# Fitting a nanobody to a YlxR domain protein

The surface covered by this nanobody combines the C-terminal helix and tail of the target with a short helix, a strand and loops from earlier in its chain. The target is a YlxR domain-containing protein from Bacillota. All structures and binding changes described here are computational predictions, not experimental observations.

Target sequence: MKEKPLRLDCVNNIRKEKDSLLRIVLTPSGTVEVDPTGKMNGRGAYLTPDTQTLEKAIKTKRLEKTLGVVIDEKVYQKIRRYLVD

Starting nanobody (VHH) sequence: DVQLVESGGGLVNPGGSLRLSCAASGRTFSTYLMGWFRQAPGKEREFVVAISSRGKTLDAVSLEGRFTISRDNAKNTVYLQINSLRPEDTAVYYCASTDRRRGFLTPVPEHYAYWGQGTLVTVSS

Predicted structure:
Amino acid sequence: MKEKPLRLDCVNNIRKEKDSLLRIVLTPSGTVEVDPTGKMNGRGAYLTPDTQTLEKAIKTKRLEKTLGVVIDEKVYQKIRRYLVD
Amino acid sequence: DVQLVESGGGLVNPGGSLRLSCAASGRTFSTYLMGWFRQAPGKEREFVVAISSRGKTLDAVSLEGRFTISRDNAKNTVYLQINSLRPEDTAVYYCASTDRRRGFLTPVPEHYAYWGQGTLVTVSS
């Protein structure tokens, strides 16, 4: 049985299969991007891509704290486009 | 295994509209993400739109909202409505499906395990 890679959901502080999580990246050029490939260069943070988790991330600023930058509202709206709910 | 068969391609005039269909058979259709991709001659395959099992959609921003995906789970069918057709839309259009529940709507072709044979759309110049 082959184990699947796990990543920390930084908003809910739980480990989940990487395929269930959406990566947000601070790129080397200093921009914050949504990374559906999981392969973009930069410092990454992962979250469960549902509405409840995103609203918690916005309220607590957990993504900003994890990435070490202020995150523009446009980035949060871009994340919303990838949510399945 | 899932099998996907596209239909509805053909020759259309610029400014016209076309609806493509993708019939799915095999494993459970209603739980998977479905998407449309296209490939023009000499170009790499390009994401068009995707739809979740709950009906939420993601479209390629570069296509300016001219492409609308829908699904009919009772018929195991996905549709692509293409409006305001341009010669640049000439391509083979592919329907695709993930092989598991994926947590987010994805434009990444490597995330799709099953692919149809494609249907050709030609927009006259």
């Amino acid at each position: 049985m082959k184990e699947k890679p796990l990543r920390l959901d930084c908003v809910n502080n739980i480990r989940k299969e990487k395929d269930s999580l959406l990566r947000i990246v601070l790129t080397p050029s200093g921009t914050v991007e949504v990374d559906p490939t999981g392969k973009m260069n930069g410092r990454g943070a992962y979250l469960t891509p549902d509405t409840q988790t995103l609203e918690k991330a916005i309220k607590t600023k957990r993504l900003e704290k994890t990435l070490g930058v202020v995150i523009d509202e446009k980035v949060y709206q871009k994340i919303r486009r990838y949510l399945v709910d | 295994d899932v099998q996907l068969v596209e239909s509805g391609g053909g020759l259309v005039n610029p400014g016209g509209s076309l609806r493509l269909s993708c019939a799915a058979s095999g494993r459970t259709f209603s739980t998977y993400l479905m998407g449309w991709f296209r490939q023009a001659p000499g170009k790499e395959r390009e994401f068009v739109v995707a739809i979740s099992s709950r009906g939420k959609t993601l479209d390629a921003v570069s296509l300016e909202g001219r492409f609308t995906i829908s699904r009919d789970n009772a018929k195991n069918t996905v549709y692509l409505q293409i409006n305001s057709l341009r010669p640049e839309d000439t391509a083979v259009y592919y329907c695709a499906s993930t092989d598991r529940r994926r947590g987010f709507l994805t434009p990444v072709p490597e995330h799709y395990a099953y692919w149809g044979q494609g249907t050709l759309v030609t927009v006259s110049s």

Numbering is sequential along each chain and follows no antibody scheme. Each step edits the parent sequence, meaning the best design so far, and is judged against it. Edits are always to the binder.

## Step 1: R54Q

Binder Arg54, in CDR2, rests against target Asp85. Briefly, what is R54Q expected to do to binding?

Prediction: It has essentially no effect, and the parent sequence stays. Gln54 still rests against target Asp85, which suggests that this contact does not need a positive charge.

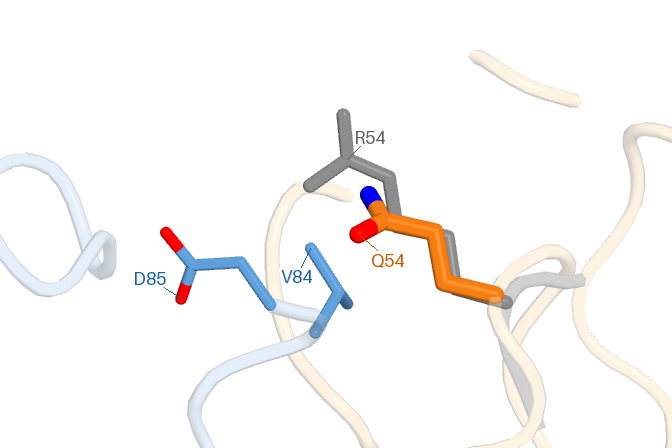
R54Q beside target Val84 and Asp85, with the old side chain in gray, the new one in orange and target residues in blue. Throughout, dashed lines are the polar contacts of just the one model drawn; some don't hold up in repeat predictions, and the text doesn't count them.

## Step 2: L33M

Binder Leu33, in CDR1, only grazes target Val84. On a budget limited to variants predicted to improve binding, does L33M qualify?

Prediction: It doesn't; binding is flat, and the edit is set aside. Met33 grazes the same valine, so one flexible hydrophobic side chain seems to stand in for the other.

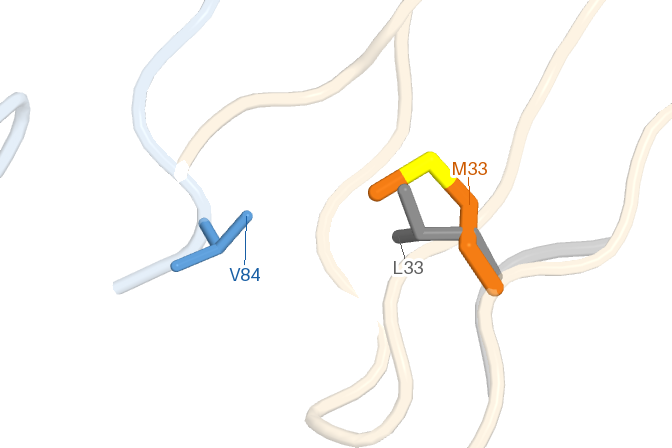
L33M beside target Val84.

## Step 3: F104K

Binder Phe104, in CDR3, nestles among target Leu21, Leu22, Pro36, Pro49 and Tyr82. Is the F104K variant modelled as a weaker or stronger partner?

Prediction: Far weaker, it appears, and the edit is dropped. No reliable bound arrangement emerges. The likely reason is that lysine removes an aromatic ring from a hydrophobic pocket and offers a charge that is costly to bury.

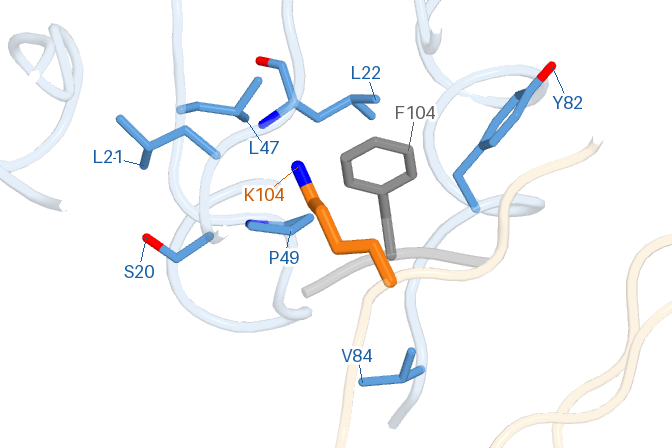
F104K laid onto the parent's pose, with target Ser20, Leu21, Leu22, Leu47, Pro49, Tyr82 and Val84.

## Step 4: L58W+G103K+L105W+V108T

Binder Leu58, in CDR2, lies against target Arg81 and Tyr82. In CDR3, Gly103 skims target Ser20, Pro49 and Val84, Leu105 contacts target Tyr82 and hydrogen-bonds with it backbone to backbone, and Val108 covers target Pro36 and Thr37. Should we expect these edits to leave binding intact, or change it?

Prediction: They change it for the worse and are not kept. Trp58 contacts target Arg81 and Val84 and bonds to the arginine's backbone, but leaves target Tyr82. Trp105 preserves the leucine's contacts, while Lys103 and Thr108 only brush the target. Elsewhere, binder His111 gains contact with target Thr37, but the losses include the salt bridge from binder Asp59 to target Arg81. The bulky tryptophans may disturb their neighbours, though no single edit can be blamed.

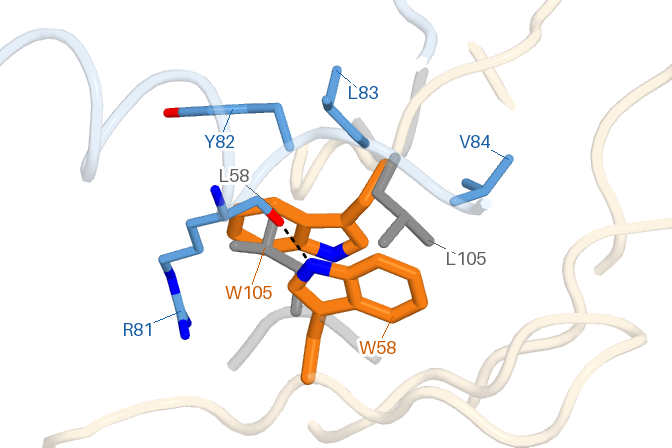
L105W and L58W beside target Arg81, Tyr82, Leu83 and Val84.

## Step 5: R100F+F104R+H111S

In CDR3, Arg100 forms a salt bridge with target Asp19 while lying near the like charge of target Lys4. Binder Phe104 fills the hydrophobic pocket, and His111 grazes target Pro36. Is this variant predicted to bind more strongly or weakly than the parent sequence?

Prediction: Much more weakly, so the parent stays. The binder cannot be placed with confidence. A charge at position 104 is a plausible cause, as with F104K, and losing the salt bridge may add to it.

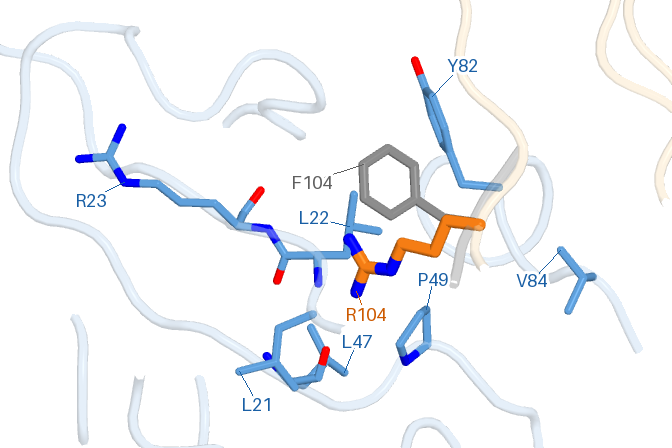
F104R laid onto the parent's pose, with target residues including Leu21, Leu22, Pro49 and Tyr82.

## Step 6: K56R+R102F+F104Y+V108E

Binder Lys56, in CDR2, hydrogen-bonds to the target backbone at Arg80 and Leu83 and leans on target Leu83 and Val84. In CDR3, Arg102 pairs with target Asp19, Phe104 occupies the pocket, and Val108 meets target Pro36 and Thr37. How would you characterise the impact on the modelled bound state?

Prediction: It is greatly destabilised, and the edits are discarded. There is no dependable structure to inspect. Burying a tyrosine hydroxyl, losing a salt bridge or charging a nonpolar contact could each contribute.

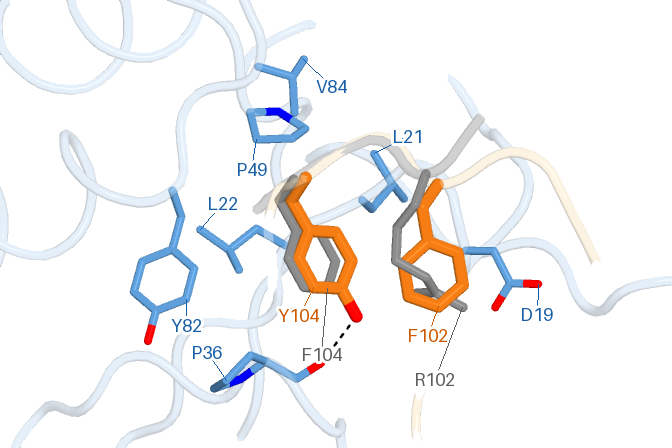
F104Y and R102F with target residues including Asp19, Leu22, Pro36, Pro49 and Tyr82.

## Step 7: V108Y

Binder Val108 sits on the target loop at Pro36 and Thr37. In short, how is V108Y expected to affect binding?

Prediction: It impairs it severely and is rejected. The variant finds no convincing placement, suggesting that a site suited to compact valine cannot accommodate a large aromatic ring.

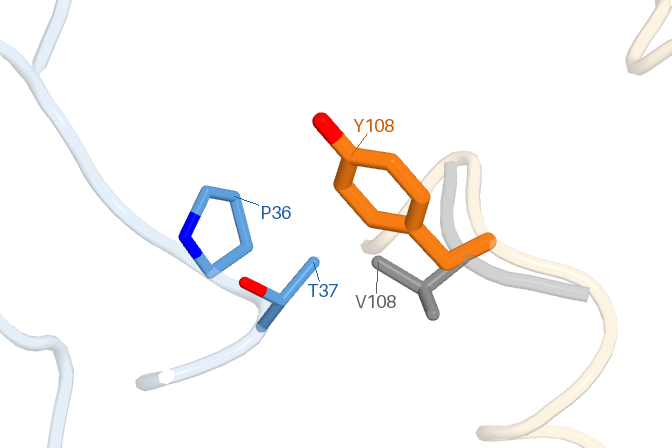
V108Y beside target Pro36 and Thr37.

## Step 8: S52R+K56H+F104S+L105F

In CDR2, Ser52 touches target Val84 and bonds to its backbone, while Lys56 bonds to the target backbone at Arg80 and Leu83. Binder Phe104 fills the pocket, and Leu105 holds target Tyr82. If only predicted improvements earn a place in the budget, does this variant qualify?

Prediction: It doesn't; binding falls steeply, and the parent stays. Its contacts cannot be assigned reliably. Serine probably leaves the pocket largely empty, and arginine at position 52 may crowd the target's tail, but these effects are not separated.

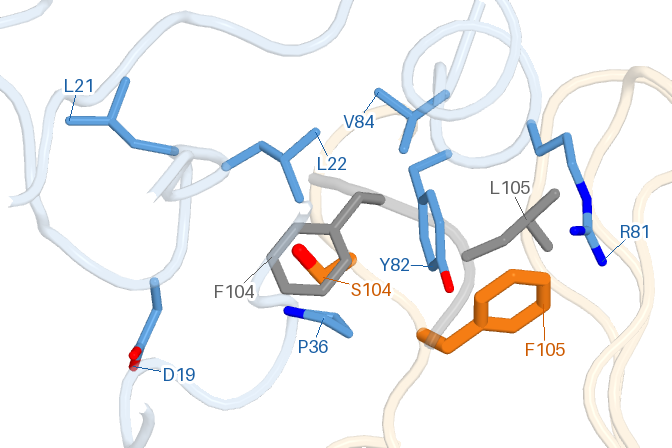
F104S and L105F with target residues including Leu21, Leu22, Pro36, Arg81 and Tyr82.

## Step 9: L58W+D59L+R100S+F104R

Binder Leu58 contacts target Arg81 and Tyr82, and its CDR2 neighbour Asp59 holds that arginine by a salt bridge and a backbone hydrogen bond. Binder Arg100 pairs with target Asp19, and binder Phe104 sits in the pocket. Is this variant computed to be a weaker or stronger partner?

Prediction: Much weaker, it seems, and nothing is carried forward. No trustworthy pose results. The edits remove salt-bridging side chains from both loops and put a charge at the pocket, any of which could be costly.

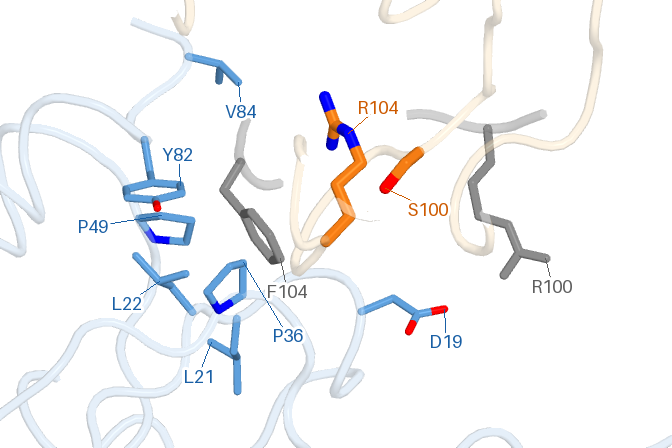
F104R and R100S laid onto the parent's pose, with target residues including Asp19, Leu22, Pro49 and Tyr82.

## Step 10: L33F

Binder Leu33 makes only glancing contact with target Val84. Should we expect L33F to preserve binding, or alter it?

Prediction: It alters it for the worse, so leucine remains. Phe33 presses more closely on target Val84, but binder Lys56 loses its packing against target Leu83. A rigid ring may nudge the target's tail where leucine and methionine can adapt, so a closer contact need not be a gain.

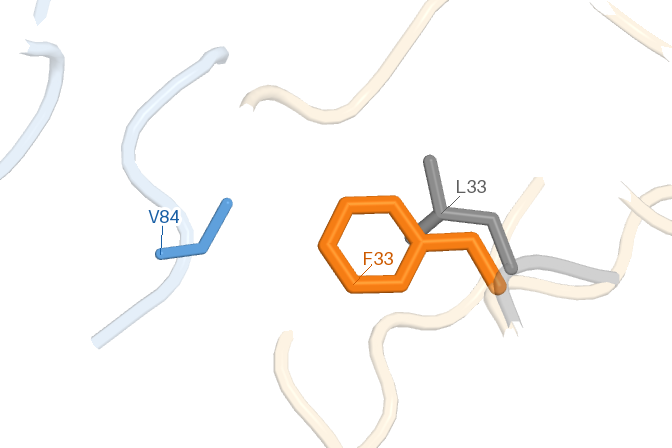
L33F beside target Val84.

## Step 11: R54L+D59R+P107A

Binder Arg54 touches target Asp85, binder Asp59 pairs with target Arg81, and Pro107 in CDR3 lies against target Pro36 and Tyr82. Is the variant a stronger or weaker predicted binder than the parent sequence?

Prediction: Far weaker, and it is dropped. The binder shifts, with Arg59 now forming a salt bridge and backbone bond with target Asp85. Leu54 has no lasting contact, Ala107 merely skims target Val84, and binder Leu58 leaves target Arg81 and Tyr82. Charge reversal beside target Arg81 and loss of the proline's packing may both drive the move.

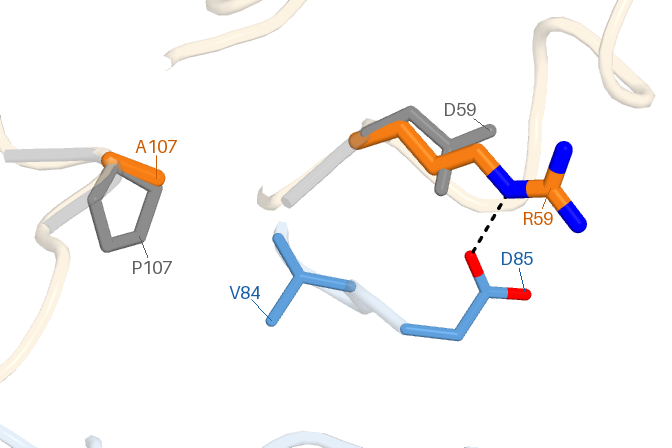
D59R and P107A with target Val84 and Asp85, the parent binder laid onto the variant's pose.

## Step 12: G103K

Binder Gly103, next to the pocket-filling phenylalanine, lightly brushes target Ser20, Pro49 and Val84. How would you describe the impact of G103K on the modelled bound state?

Prediction: It is stabilised, and G103K enters the parent sequence. Lys103 settles against target Ser20, and binder Arg101 gains contact with target Lys4. Replacing glycine probably adds contact surface and may restrain the loop. The other edits in step 4 apparently mask this benefit.

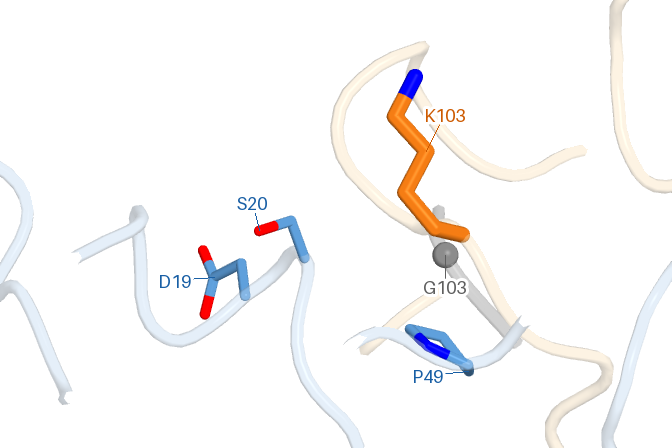
G103K beside target Asp19, Ser20 and Pro49.

## Step 13: K56R

Binder Lys56 bonds to the target backbone at Arg80 and Leu83 and rests on that leucine. Briefly, what does K56R do to predicted binding?

Prediction: Little or nothing, so the parent stays. Arg56 bonds to the target backbone at Arg80 and Asp85 and lies against target Val84, while binder Arg54 loses contact with target Asp85. This looks like an even trade between two positively charged hydrogen-bond donors.

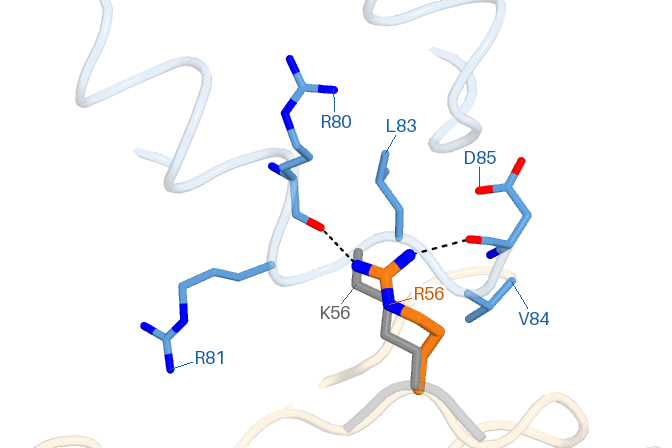
K56R beside target Arg80, Arg81, Leu83, Val84 and Asp85.

## Step 14: L33F+K56D+L105F

Binder Leu33 now rests on target Val84, binder Lys56 bonds to target Arg80 and Leu83, and binder Leu105 holds target Tyr82. With funds only for variants expected to bind better, does this one qualify?

Prediction: It doesn't; binding drops sharply, and the edits are discarded. The bound geometry is uncertain. Aspartate cannot donate lysine's hydrogen bonds and may be repelled by the target's acidic end, while L33F is already unfavourable alone in step 10.

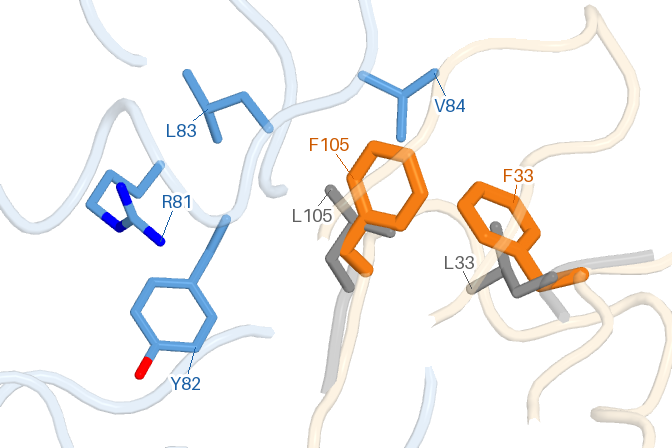
L105F and L33F beside target Arg81, Tyr82, Leu83 and Val84.

## Step 15: K56R+R101P+K103P

Binder Lys56 bonds to target Arg80 and Leu83. In CDR3, Arg101 forms a salt bridge with target Glu17 but also presses on the like-charged target Lys4, and Lys103 touches target Ser20. Is this variant modelled as a weaker or stronger partner?

Prediction: Stronger, it appears, and it becomes the parent sequence. Arg56 bonds to the target backbone at Arg80 and Asp85 and lies along target Leu83, Val84 and Asp85. Pro103 contacts target Ser20 and Pro49, Pro101 has no persistent contact, and binder Arg102 loses its salt bridge to target Asp19. The prolines may stiffen CDR3 in a suitable shape while relieving repulsion near target Lys4, but the credit belongs to the combination.

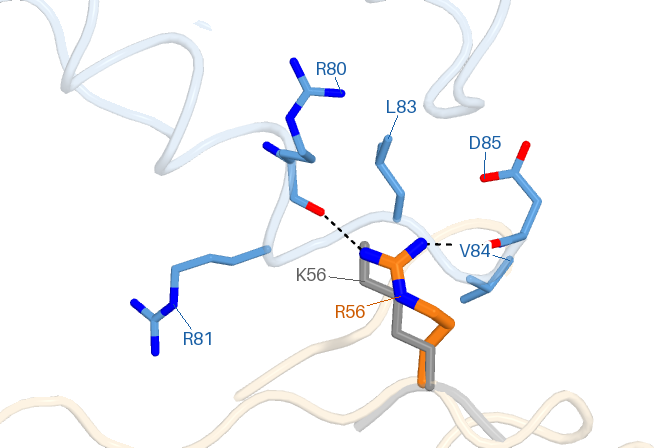
K56R with target Arg80, Arg81, Leu83, Val84 and Asp85.

## Step 16: S52A+S53P+R54K+T57S

In the parent's CDR2, Ser52 rests on target Val84, Ser53 has no consistent contact, Arg54 grazes target Val84 and Asp85, and Thr57 skims target Arg81. Should we expect these edits to leave binding as it is, or change it?

Prediction: They change it for the better, and all are carried forward. Ala52 still rests on target Val84, Pro53 makes no regular contact, and Lys54 and Ser57 touch only lightly. Binder Arg56 loses its hydrogen bond to target Asp85. The contacts do not explain the gain; a better preorganised loop is one possibility.

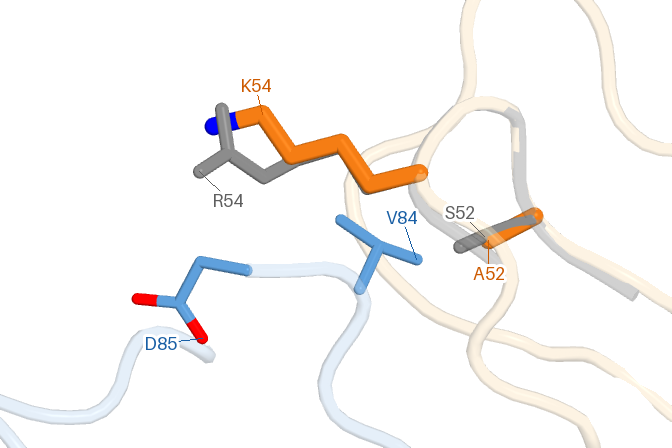
S52A and R54K beside target Val84 and Asp85.

## Step 17: L33D+A52S+L58I+R100F

Binder Leu33 grazes target Val84, on which binder Ala52 rests. Binder Leu58 meets target Arg81 and Tyr82, and binder Arg100 pairs with target Asp19. Is this variant expected to be a stronger or weaker binder than the parent sequence?

Prediction: Much weaker, so the parent stays. No credible pose is found. Losing the salt bridge to target Asp19 and placing a charge beside target Val84 are plausible causes, though neither is tested alone.

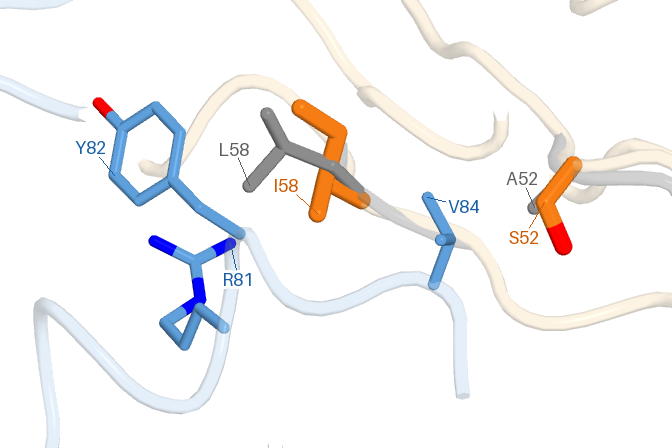
L58I and A52S laid onto the parent's pose, with target Arg81, Tyr82 and Val84.

## Step 18: P103I

Binder Pro103 lies against target Ser20 and Pro49. How would you characterise the effect of P103I on the computed bound state?

Prediction: It is strongly destabilised, and proline is retained. Ile103 touches the same residues, so the contacts do not account for the loss. Since glycine, lysine and proline are all accommodated here, β-branched isoleucine may suit the loop's shape poorly.

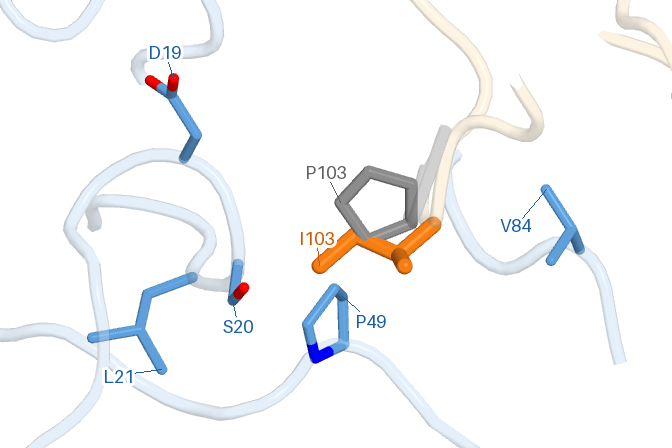
P103I with target Asp19, Ser20, Leu21, Pro49 and Val84.

## The best design

The best design comes from step 16 and carries S52A+S53P+R54K+K56R+T57S+R101P+G103P relative to the start. It is predicted to bind far better than the starting nanobody, with a confidently modelled interface.

Final sequence: DVQLVESGGGLVNPGGSLRLSCAASGRTFSTYLMGWFRQAPGKEREFVVAIAPKGRSLDAVSLEGRFTISRDNAKNTVYLQINSLRPEDTAVYYCASTDRPRPFLTPVPEHYAYWGQGTLVTVSS

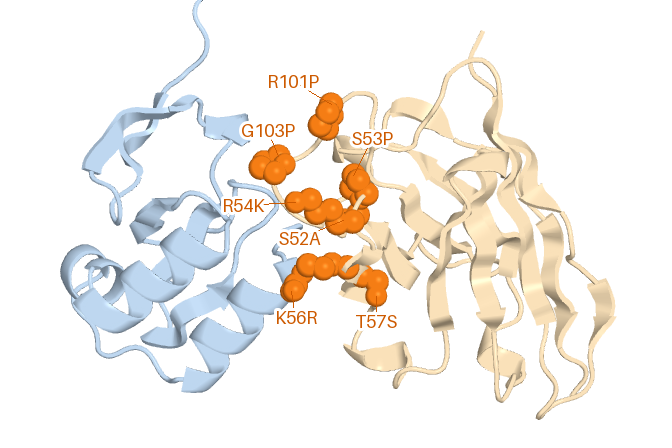
The whole final complex, with the target in pale blue, the binder in pale orange and side chains that differ from the start as orange spheres.

## What this target wants from a binder

The predictions favour a hydrophobic centre in CDR3. Binder Phe104 fills the pocket lined by target Leu22, Pro36, Pro49 and Tyr82. Beside it, binder Leu105 and Pro107 flank target Tyr82, and compact binder Val108 covers target Pro36 and Thr37.

Around that centre, the favoured designs pair binder Asp59 with target Arg81 and binder Arg100 with target Asp19, and keep binder Leu58 against the target's C-terminal helix. Lysine or arginine at binder position 56 donates hydrogen bonds to the target backbone, and a small residue at 52 fits against target Val84. The predicted gains come from nearby loop positions, through G103K alone and through combinations containing prolines at 53, 101 and 103.

The predictions argue against lysine at binder position 104, aromatic bulk at 33 or 108, and isoleucine at 103. Other replacements of Phe104, removal of the charges at 59 or 100, and aspartate at 33 or 56 also look best avoided, although that evidence comes only from combined edits.